# Reading a Binder Interface on a PH Domain, One Mutant at a Time

The surface covered here is a patch of strands and loops on the YokE-like PH domain-containing protein from Bacillota, rich in methionine and aromatic side chains and edged with lysines. A 78-residue minibinder lays two helices and their connecting loop across it. Both the structures and the binding outcomes described here are computed, not measured.

Target sequence: MAKLDKTLETAKQHLEADEEVLCAVMGAYETKLMGKDTTKNGAFIATNKRLVFFGPKMFKNYDMEVFPYENISSIEMGKGMMGHKLTFFASGNKASMKWIQQGDIQKLIETVKSNMGKKEENTESAAVGATTDIADQIKKLADLKEAGILTEEEFQSKKGDLLAKM

Starting design, the first incumbent: SGDLLTREELRDLAEALADLAESIRDTARNVRAAARSSNYDGREAAEYIMVHLGFFQEDASDIRTYNLRSIARNLARQ

Predicted starting complex, target first:
Amino acid sequence: MAKLDKTLETAKQHLEADEEVLCAVMGAYETKLMGKDTTKNGAFIATNKRLVFFGPKMFKNYDMEVFPYENISSIEMGKGMMGHKLTFFASGNKASMKWIQQGDIQKLIETVKSNMGKKEENTESAAVGATTDIADQIKKLADLKEAGILTEEEFQSKKGDLLAKM
Amino acid sequence: SGDLLTREELRDLAEALADLAESIRDTARNVRAAARSSNYDGREAAEYIMVHLGFFQEDASDIRTYNLRSIARNLARQ
Repeated sequence: MAKLDKTLETAKQHLEADEEVLCAVMGAYETKLMGKDTTKNGAFIATNKRLVFFGPKMFKNYDMEVFPYENISSIEMGKGMMGHKLTFFASGNKASMKWIQQGDIQKLIETVKSNMGKKEENTESAAVGATTDIADQIKKLADLKEAGILTEEEFQSKKGDLLAKM
Repeated sequence: SGDLLTREELRDLAEALADLAESIRDTARNVRAAARSSNYDGREAAEYIMVHLGFFQEDASDIRTYNLRSIARNLARQ
């Protein structure tokens, strides 16, 4: 079993029940501890919810750090003598992994970029058919009523007219 | 004494030692390849070796931080 696959097996025990691993890479995660640069070997794992670092240690111990996609502002890759480098910014802090020699880094970058551009839970897209247009118009009518521009009677009348067109 | 490793801890240590051995082998392979690289960087090669042999690890629960001498020393104090 490849080392990355073994690491993923262990990491899944610490993910959420509905969390799916999409892809991962393995390398040396660069961090700071008490102002000193520190390096931890492990995996960056892109899931359906977030980017996770997982570094297994002795005696069932591990390092784990989570980076929700909404907190990631940029991500880029590089290549060097000892493999690839991954650099990203999360919540204003730089994070990186170097010496990546296992896993598909292109897929990881694409996966993170795809998810960092999404507005999860903002499911009302303009691409939903004409029914969505009418619902939006009803919302605007409700906003006008709340603002005092329409009375309740005017709101119900206009809402009824819109629903009749469905 | 009561500070001796449990059977489970001994198995975990054995796996960590196996992982370290694999890391040493991989390090040697990668360093050999780096020596033939057209973009050779001696500082990066040295850092790679030091990190993968555990010289810069801060956490006592990582075998590379607890090299074999340290493990033997800790066991002998029990």

## 1. Positions 19, 47 and 57

Does p.Asp19Phe/p.Glu47Leu/p.Gln57Arg improve binding, or is it a liability? In the binder's first helix, Asp19 forms a salt bridge with target Lys6. In the second, Glu47 pairs with target Lys98 and packs against Trp99, though target Glu30 sits close with the same charge. The Gln57 side chain hydrogen-bonds to the backbone of target Thr39.

It's a predicted liability, and the incumbent stays. The model finds no dependable pose, so new contacts can't be read. Losing two acids that face lysines probably hurts, but the three substitutions can't be separated.

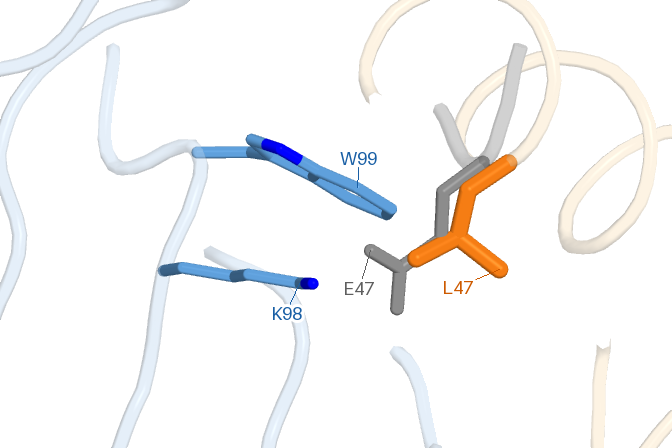
Close-up of p.Glu47Leu with target Lys98 and Trp99; the old side chain is gray, the new one orange and the target's residues blue. Only one of the repeated predictions is pictured each time, with dashes for its possible hydrogen bonds; the text follows the consensus of the predictions, so the two can differ.

## 2. Positions 8, 40 and 47

Is p.Glu8Ile/p.Tyr40Leu/p.Glu47Lys an upgrade over the incumbent? Glu8 only brushes target Lys60, and Tyr40, in the loop, only grazes target Met81. Glu47 has the contacts described above.

No, the prediction is a downgrade, and the incumbent holds. Again no trustworthy pose emerges. Lys47 would bring a positive charge towards target Lys98, so repulsion is a likely contributor.

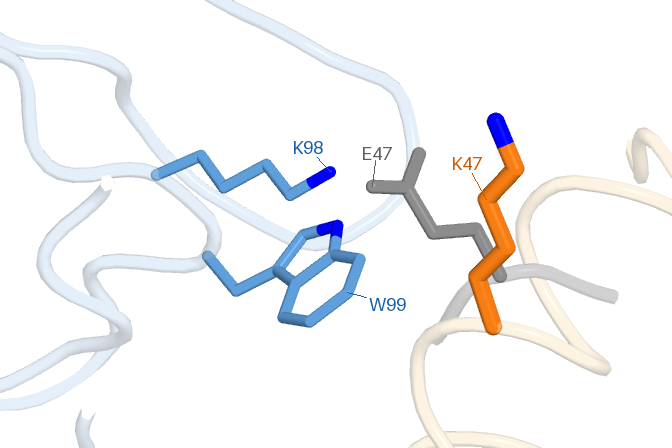
Close-up of p.Glu47Lys with target Lys98 and Trp99.

## 3. Positions 45, 61 and 63

Up, down or flat: predicted binding after p.Ala45Met/p.Ser61Met/p.Ile63Glu? All three sit in helix 2. Ala45 lightly touches target Met81 and Met82, Ser61 shares a backbone-to-backbone hydrogen bond with target Met58, and Ile63 packs against that same methionine.

Down, so the incumbent is unchanged. The mutant's placement is too uncertain to list contacts. Glu63 puts a charge where a greasy side chain met a methionine, which may be part of the cost.

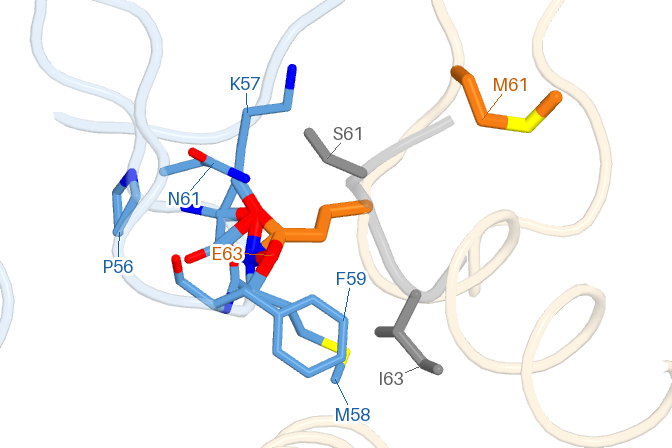
Close-up of p.Ile63Glu and p.Ser61Met with target Pro56, Lys57, Met58, Phe59 and Asn61.

## 4. Positions 9, 41 and 45

Does p.Glu9Met/p.Asp41Ala/p.Ala45Tyr leave binding intact? Glu9 in helix 1 packs on target Phe59. Loop residue Asp41 and helix 2 residue Ala45 make only slight contact with the target, at Met81 and at Met81 and Met82 respectively.

No, it is predicted to impair binding, and the incumbent remains. The pose can't be relied on. Tyrosine is far bulkier than alanine, so crowding at position 45 is one possible reason.

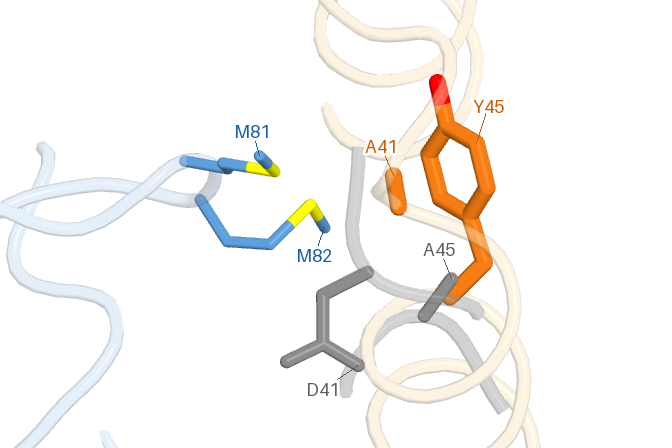
Close-up of p.Ala45Tyr and p.Asp41Ala with target Met81 and Met82.

## 5. Positions 47, 48 and 57

Does p.Glu47Asp/p.Tyr48His/p.Gln57Asn improve binding, or is it a liability? Glu47 and Gln57 keep the roles seen in the first mutant. Between them, Tyr48 packs on target Met82 and Trp99.

A liability, by prediction; the incumbent survives. No clear pose is available. Histidine is smaller and more polar than tyrosine, so it may cover the methionine and tryptophan less well.

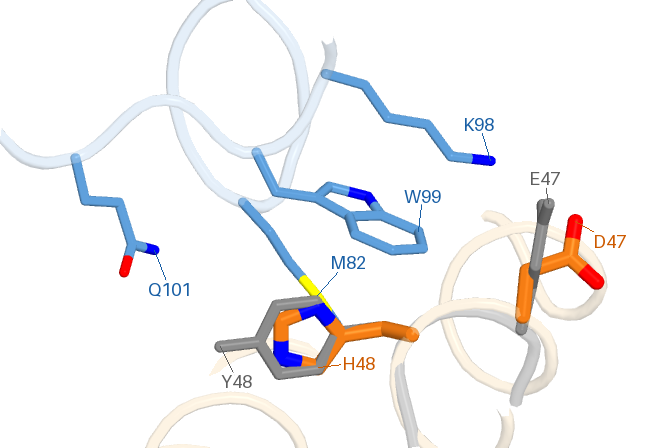
Close-up of p.Tyr48His and p.Glu47Asp with target Met82, Lys98, Trp99 and Gln101.

## 6. Positions 40, 51 and 58

Is p.Tyr40His/p.Val51Leu/p.Glu58Arg an upgrade? Tyr40 grazes target Met81. Val51 packs on target Thr39 and Trp99. Glu58 packs on target Leu33 and Thr38 and forms a salt bridge with Lys36.

Yes, a large one in the predictions, and this mutant becomes the incumbent. The binder shifts on the target. His40 and Leu51 keep their predecessors' partners, while Arg58 just touches Thr39. Leu13 now packs on target Phe59, Ala16 moves from Met58 to Phe59, and Asp41 packs on Met81; Glu9 loses Phe59 and Gln57 loses its hydrogen bond. These exchanges don't reveal which substitution matters.

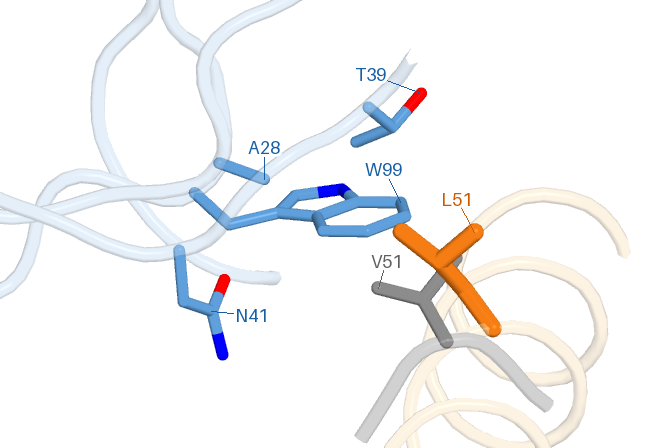
Close-up of p.Val51Leu with target Ala28, Thr39, Asn41 and Trp99.

## 7. Position 47 alone

Up, down or flat: predicted binding after p.Glu47Asp? In the new incumbent, Glu47 still pairs with target Lys98, packs on Trp99 and sits near the like-charged Glu30.

Flat, so glutamate stays in the incumbent. Asp47 packs on Trp99 but loses both the salt bridge and the nearby like charge. The shorter acid may be trading away an attraction and a repulsion together.

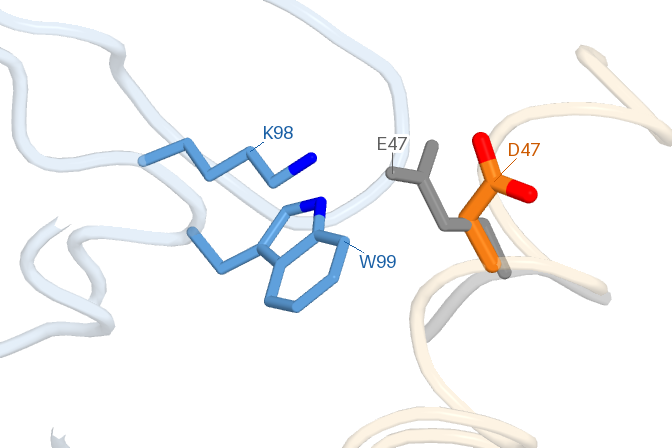
Close-up of p.Glu47Asp with target Lys98 and Trp99.

## 8. Positions 16, 22 and 44

Does p.Ala16Tyr/p.Glu22Gln/p.Glu44Met leave binding intact? Ala16 packs on target Phe59, and Glu22 brushes target Lys6. Glu44 packs on target Gly80, Met81 and Met82, and its side chain hydrogen-bonds to the backbone of both methionines.

No, it is predicted to impair binding badly, and the incumbent stays. The model can't settle the complex. Methionine can't replace glutamate's hydrogen bonds, a plausible part of the loss.

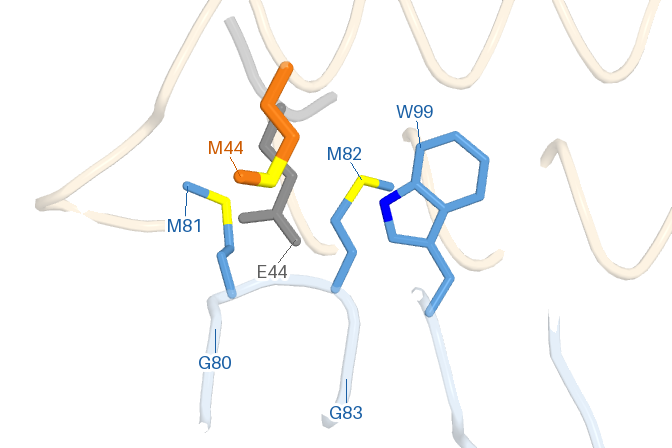
Close-up of p.Glu44Met with target Gly80, Met81, Met82, Gly83 and Trp99.

## 9. Position 51 alone

Does p.Leu51Val improve binding, or is it a liability? Leu51 packs on target Thr39 and Trp99.

It improves predicted binding, and the mutant becomes the incumbent. Val51 keeps both partners; elsewhere Ser37 gains packing on target Met81, while His52 loses a hydrogen bond to target Asn41. The smaller side chain may simply fit better. With only one substitution, the gain belongs to valine, which suggests that leucine did not drive the earlier jump.

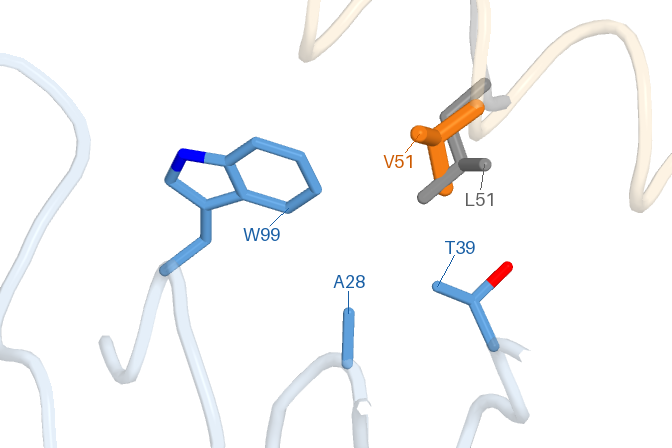
Close-up of p.Leu51Val with target Ala28, Thr39 and Trp99.

## 10. Positions 30, 58 and 62

Is p.Asn30Glu/p.Arg58Ser/p.Asp62Phe an upgrade? Asn30 hydrogen-bonds to target Gln101, the Arg58 side chain hydrogen-bonds to the backbone of target Thr39, and Asp62 packs on target Met58.

No, it's a steep predicted downgrade, and the incumbent is kept. No firm pose appears. Serine is much shorter than arginine and may not reach Thr39, but any of the three could be at fault.

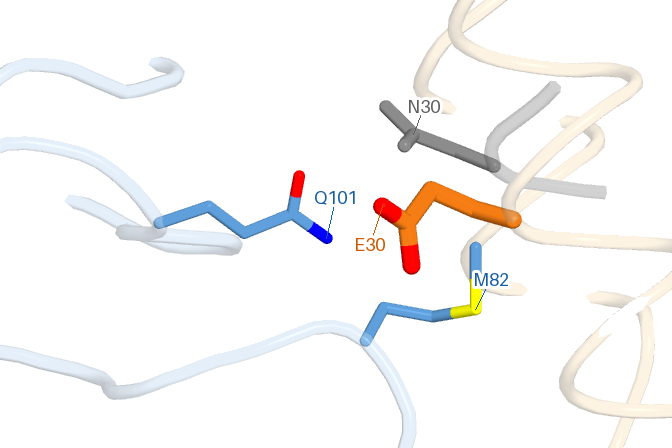
Close-up of p.Asn30Glu, with the mutant laid onto the earlier design's pose, and target Met82 and Gln101.

## 11. Positions 16, 40 and 59

Up, down or flat: predicted binding after p.Ala16Val/p.His40Ile/p.Asp59Val? Ala16 packs on target Phe59, His40 skims Met81, and Asp59 packs on Met58.

Down; the incumbent stands. Yet Val16 packs on both Met58 and Phe59, Ile40 still skims Met81, and Val59 still packs on Met58. The contacts don't explain the loss.

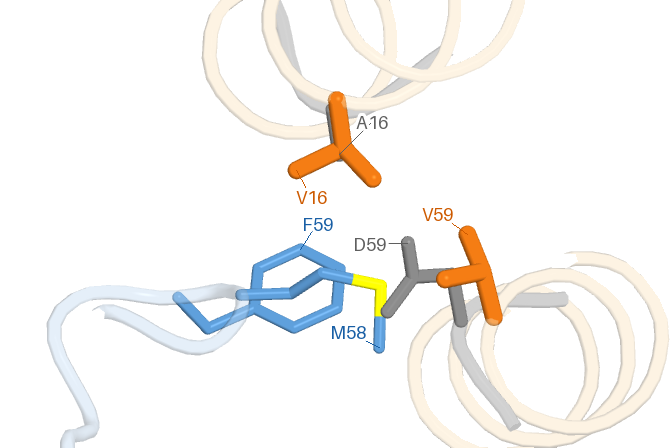
Close-up of p.Ala16Val and p.Asp59Val with target Met58 and Phe59.

## 12. Position 41 alone

Does p.Asp41Trp leave binding intact? Asp41, in the loop, packs on target Met81.

No, it is predicted to impair binding, so aspartate stays in the incumbent. Trp41 packs on target Met82 instead, while Ala34 and Ser37 lose their packing on Met81. The bulky ring probably disturbs its neighbors.

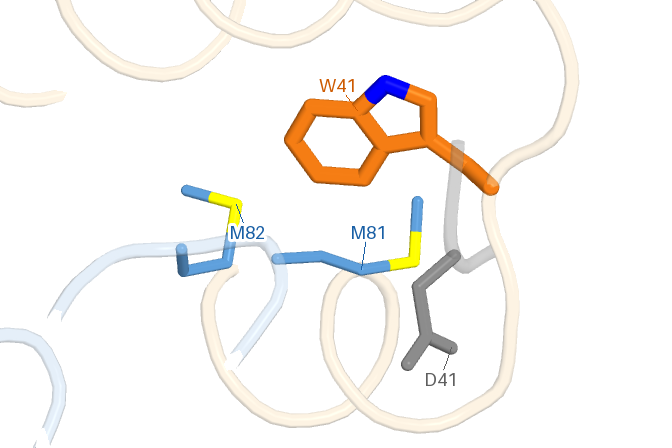
Close-up of p.Asp41Trp, with the old binder laid onto the new pose, and target Met81 and Met82.

## 13. Positions 12, 40 and 47

Does p.Asp12Glu/p.His40Tyr/p.Glu47Asp improve binding, or is it a liability? Asp12 packs on target Phe59 and His40 grazes Met81. Glu47 pairs with Lys98 and packs on Trp99, with Glu30 close by.

It improves predicted binding, and the mutant becomes the incumbent. Glu12 and Tyr40 keep their predecessors' contacts. Asp47 retains Lys98 and Trp99 without the nearby like charge, which may help, although the same substitution alone was neutral.

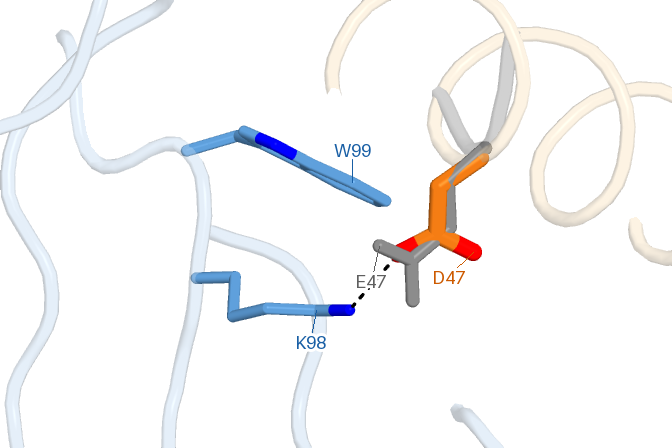
Close-up of p.Glu47Asp with target Lys98 and Trp99.

## 14. Positions 58, 68 and 69

Is p.Arg58Glu/p.Leu68Arg/p.Arg69Asp an upgrade? The Arg58 side chain hydrogen-bonds to the backbone of target Thr39; Leu68 and Arg69 have no lasting contact with the target.

No, it's a predicted sideways move, and the incumbent stays. None of the new residues holds a steady target contact, so Arg58's hydrogen bond may contribute little here.

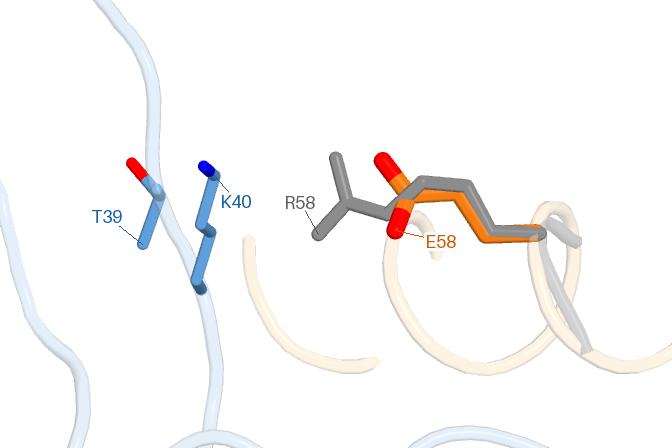
Close-up of p.Arg58Glu with target Thr39 and Lys40.

## 15. Positions 34, 39 and 55

Up, down or flat: predicted binding after p.Ala34Ile/p.Asn39Asp/p.Phe55Leu? Ala34 packs on target Met81 and Met82, Asn39 on Met81, and Phe55 on Thr39, Lys40 and Asn41.

Down, and the incumbent stays. Ile34 keeps both methionines, but Asp39 only skims Met81 and Leu55 only brushes Thr39 and Asn41. Glu44 loses its packing on Met82 and Trp99 and its hydrogen bond to the Met82 backbone; His52 gains one to Asn41. Leucine is smaller than phenylalanine and lacks its ring, so it likely covers less.

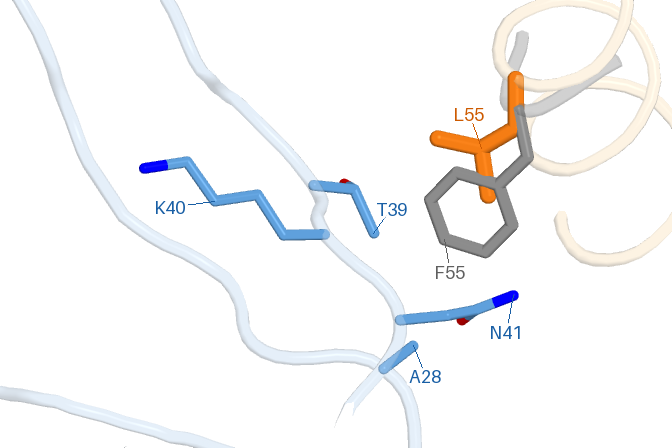
Close-up of p.Phe55Leu with target Ala28, Thr39, Lys40 and Asn41.

## The best design and what this target wants

The best design is the mutant from section 13, predicted to bind far better than the start. It differs from the start by p.Asp12Glu/p.Glu47Asp/p.Glu58Arg.

Best design: SGDLLTREELRELAEALADLAESIRDTARNVRAAARSSNYDGREAADYIMVHLGFFQRDASDIRTYNLRSIARNLARQ

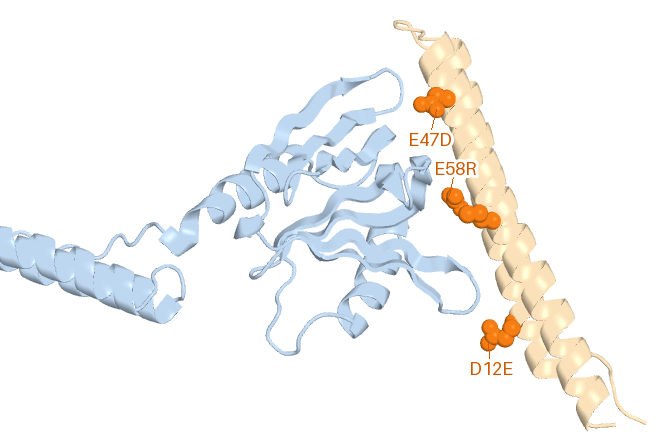
The whole final complex, target pale blue and binder pale orange, with the side chains that differ from the start as orange spheres.

The predictions favor a second helix that carries most of the interface. Position 51 wants valine rather than leucine, the clearest lesson because it was isolated. Position 47 accepts either acid facing target Lys98; leucine and lysine appear only in losing mutants, always with other changes. Glu44, Tyr48 and Phe55 look worth keeping for their contacts with the methionines, Trp99 and the Thr39 to Asn41 strand, though their replacements were never tested alone.

Around target Met81, the loop favors aspartate at 41 and not tryptophan. Small residues seem safer at 16 and 45, where every larger replacement sits in a losing group. Position 58 remains open: arginine arrives with the largest gain, yet a later return to glutamate, in company, is neutral. Above all, avoid bulk that displaces neighbors, and don't assume that added packing means stronger predicted binding.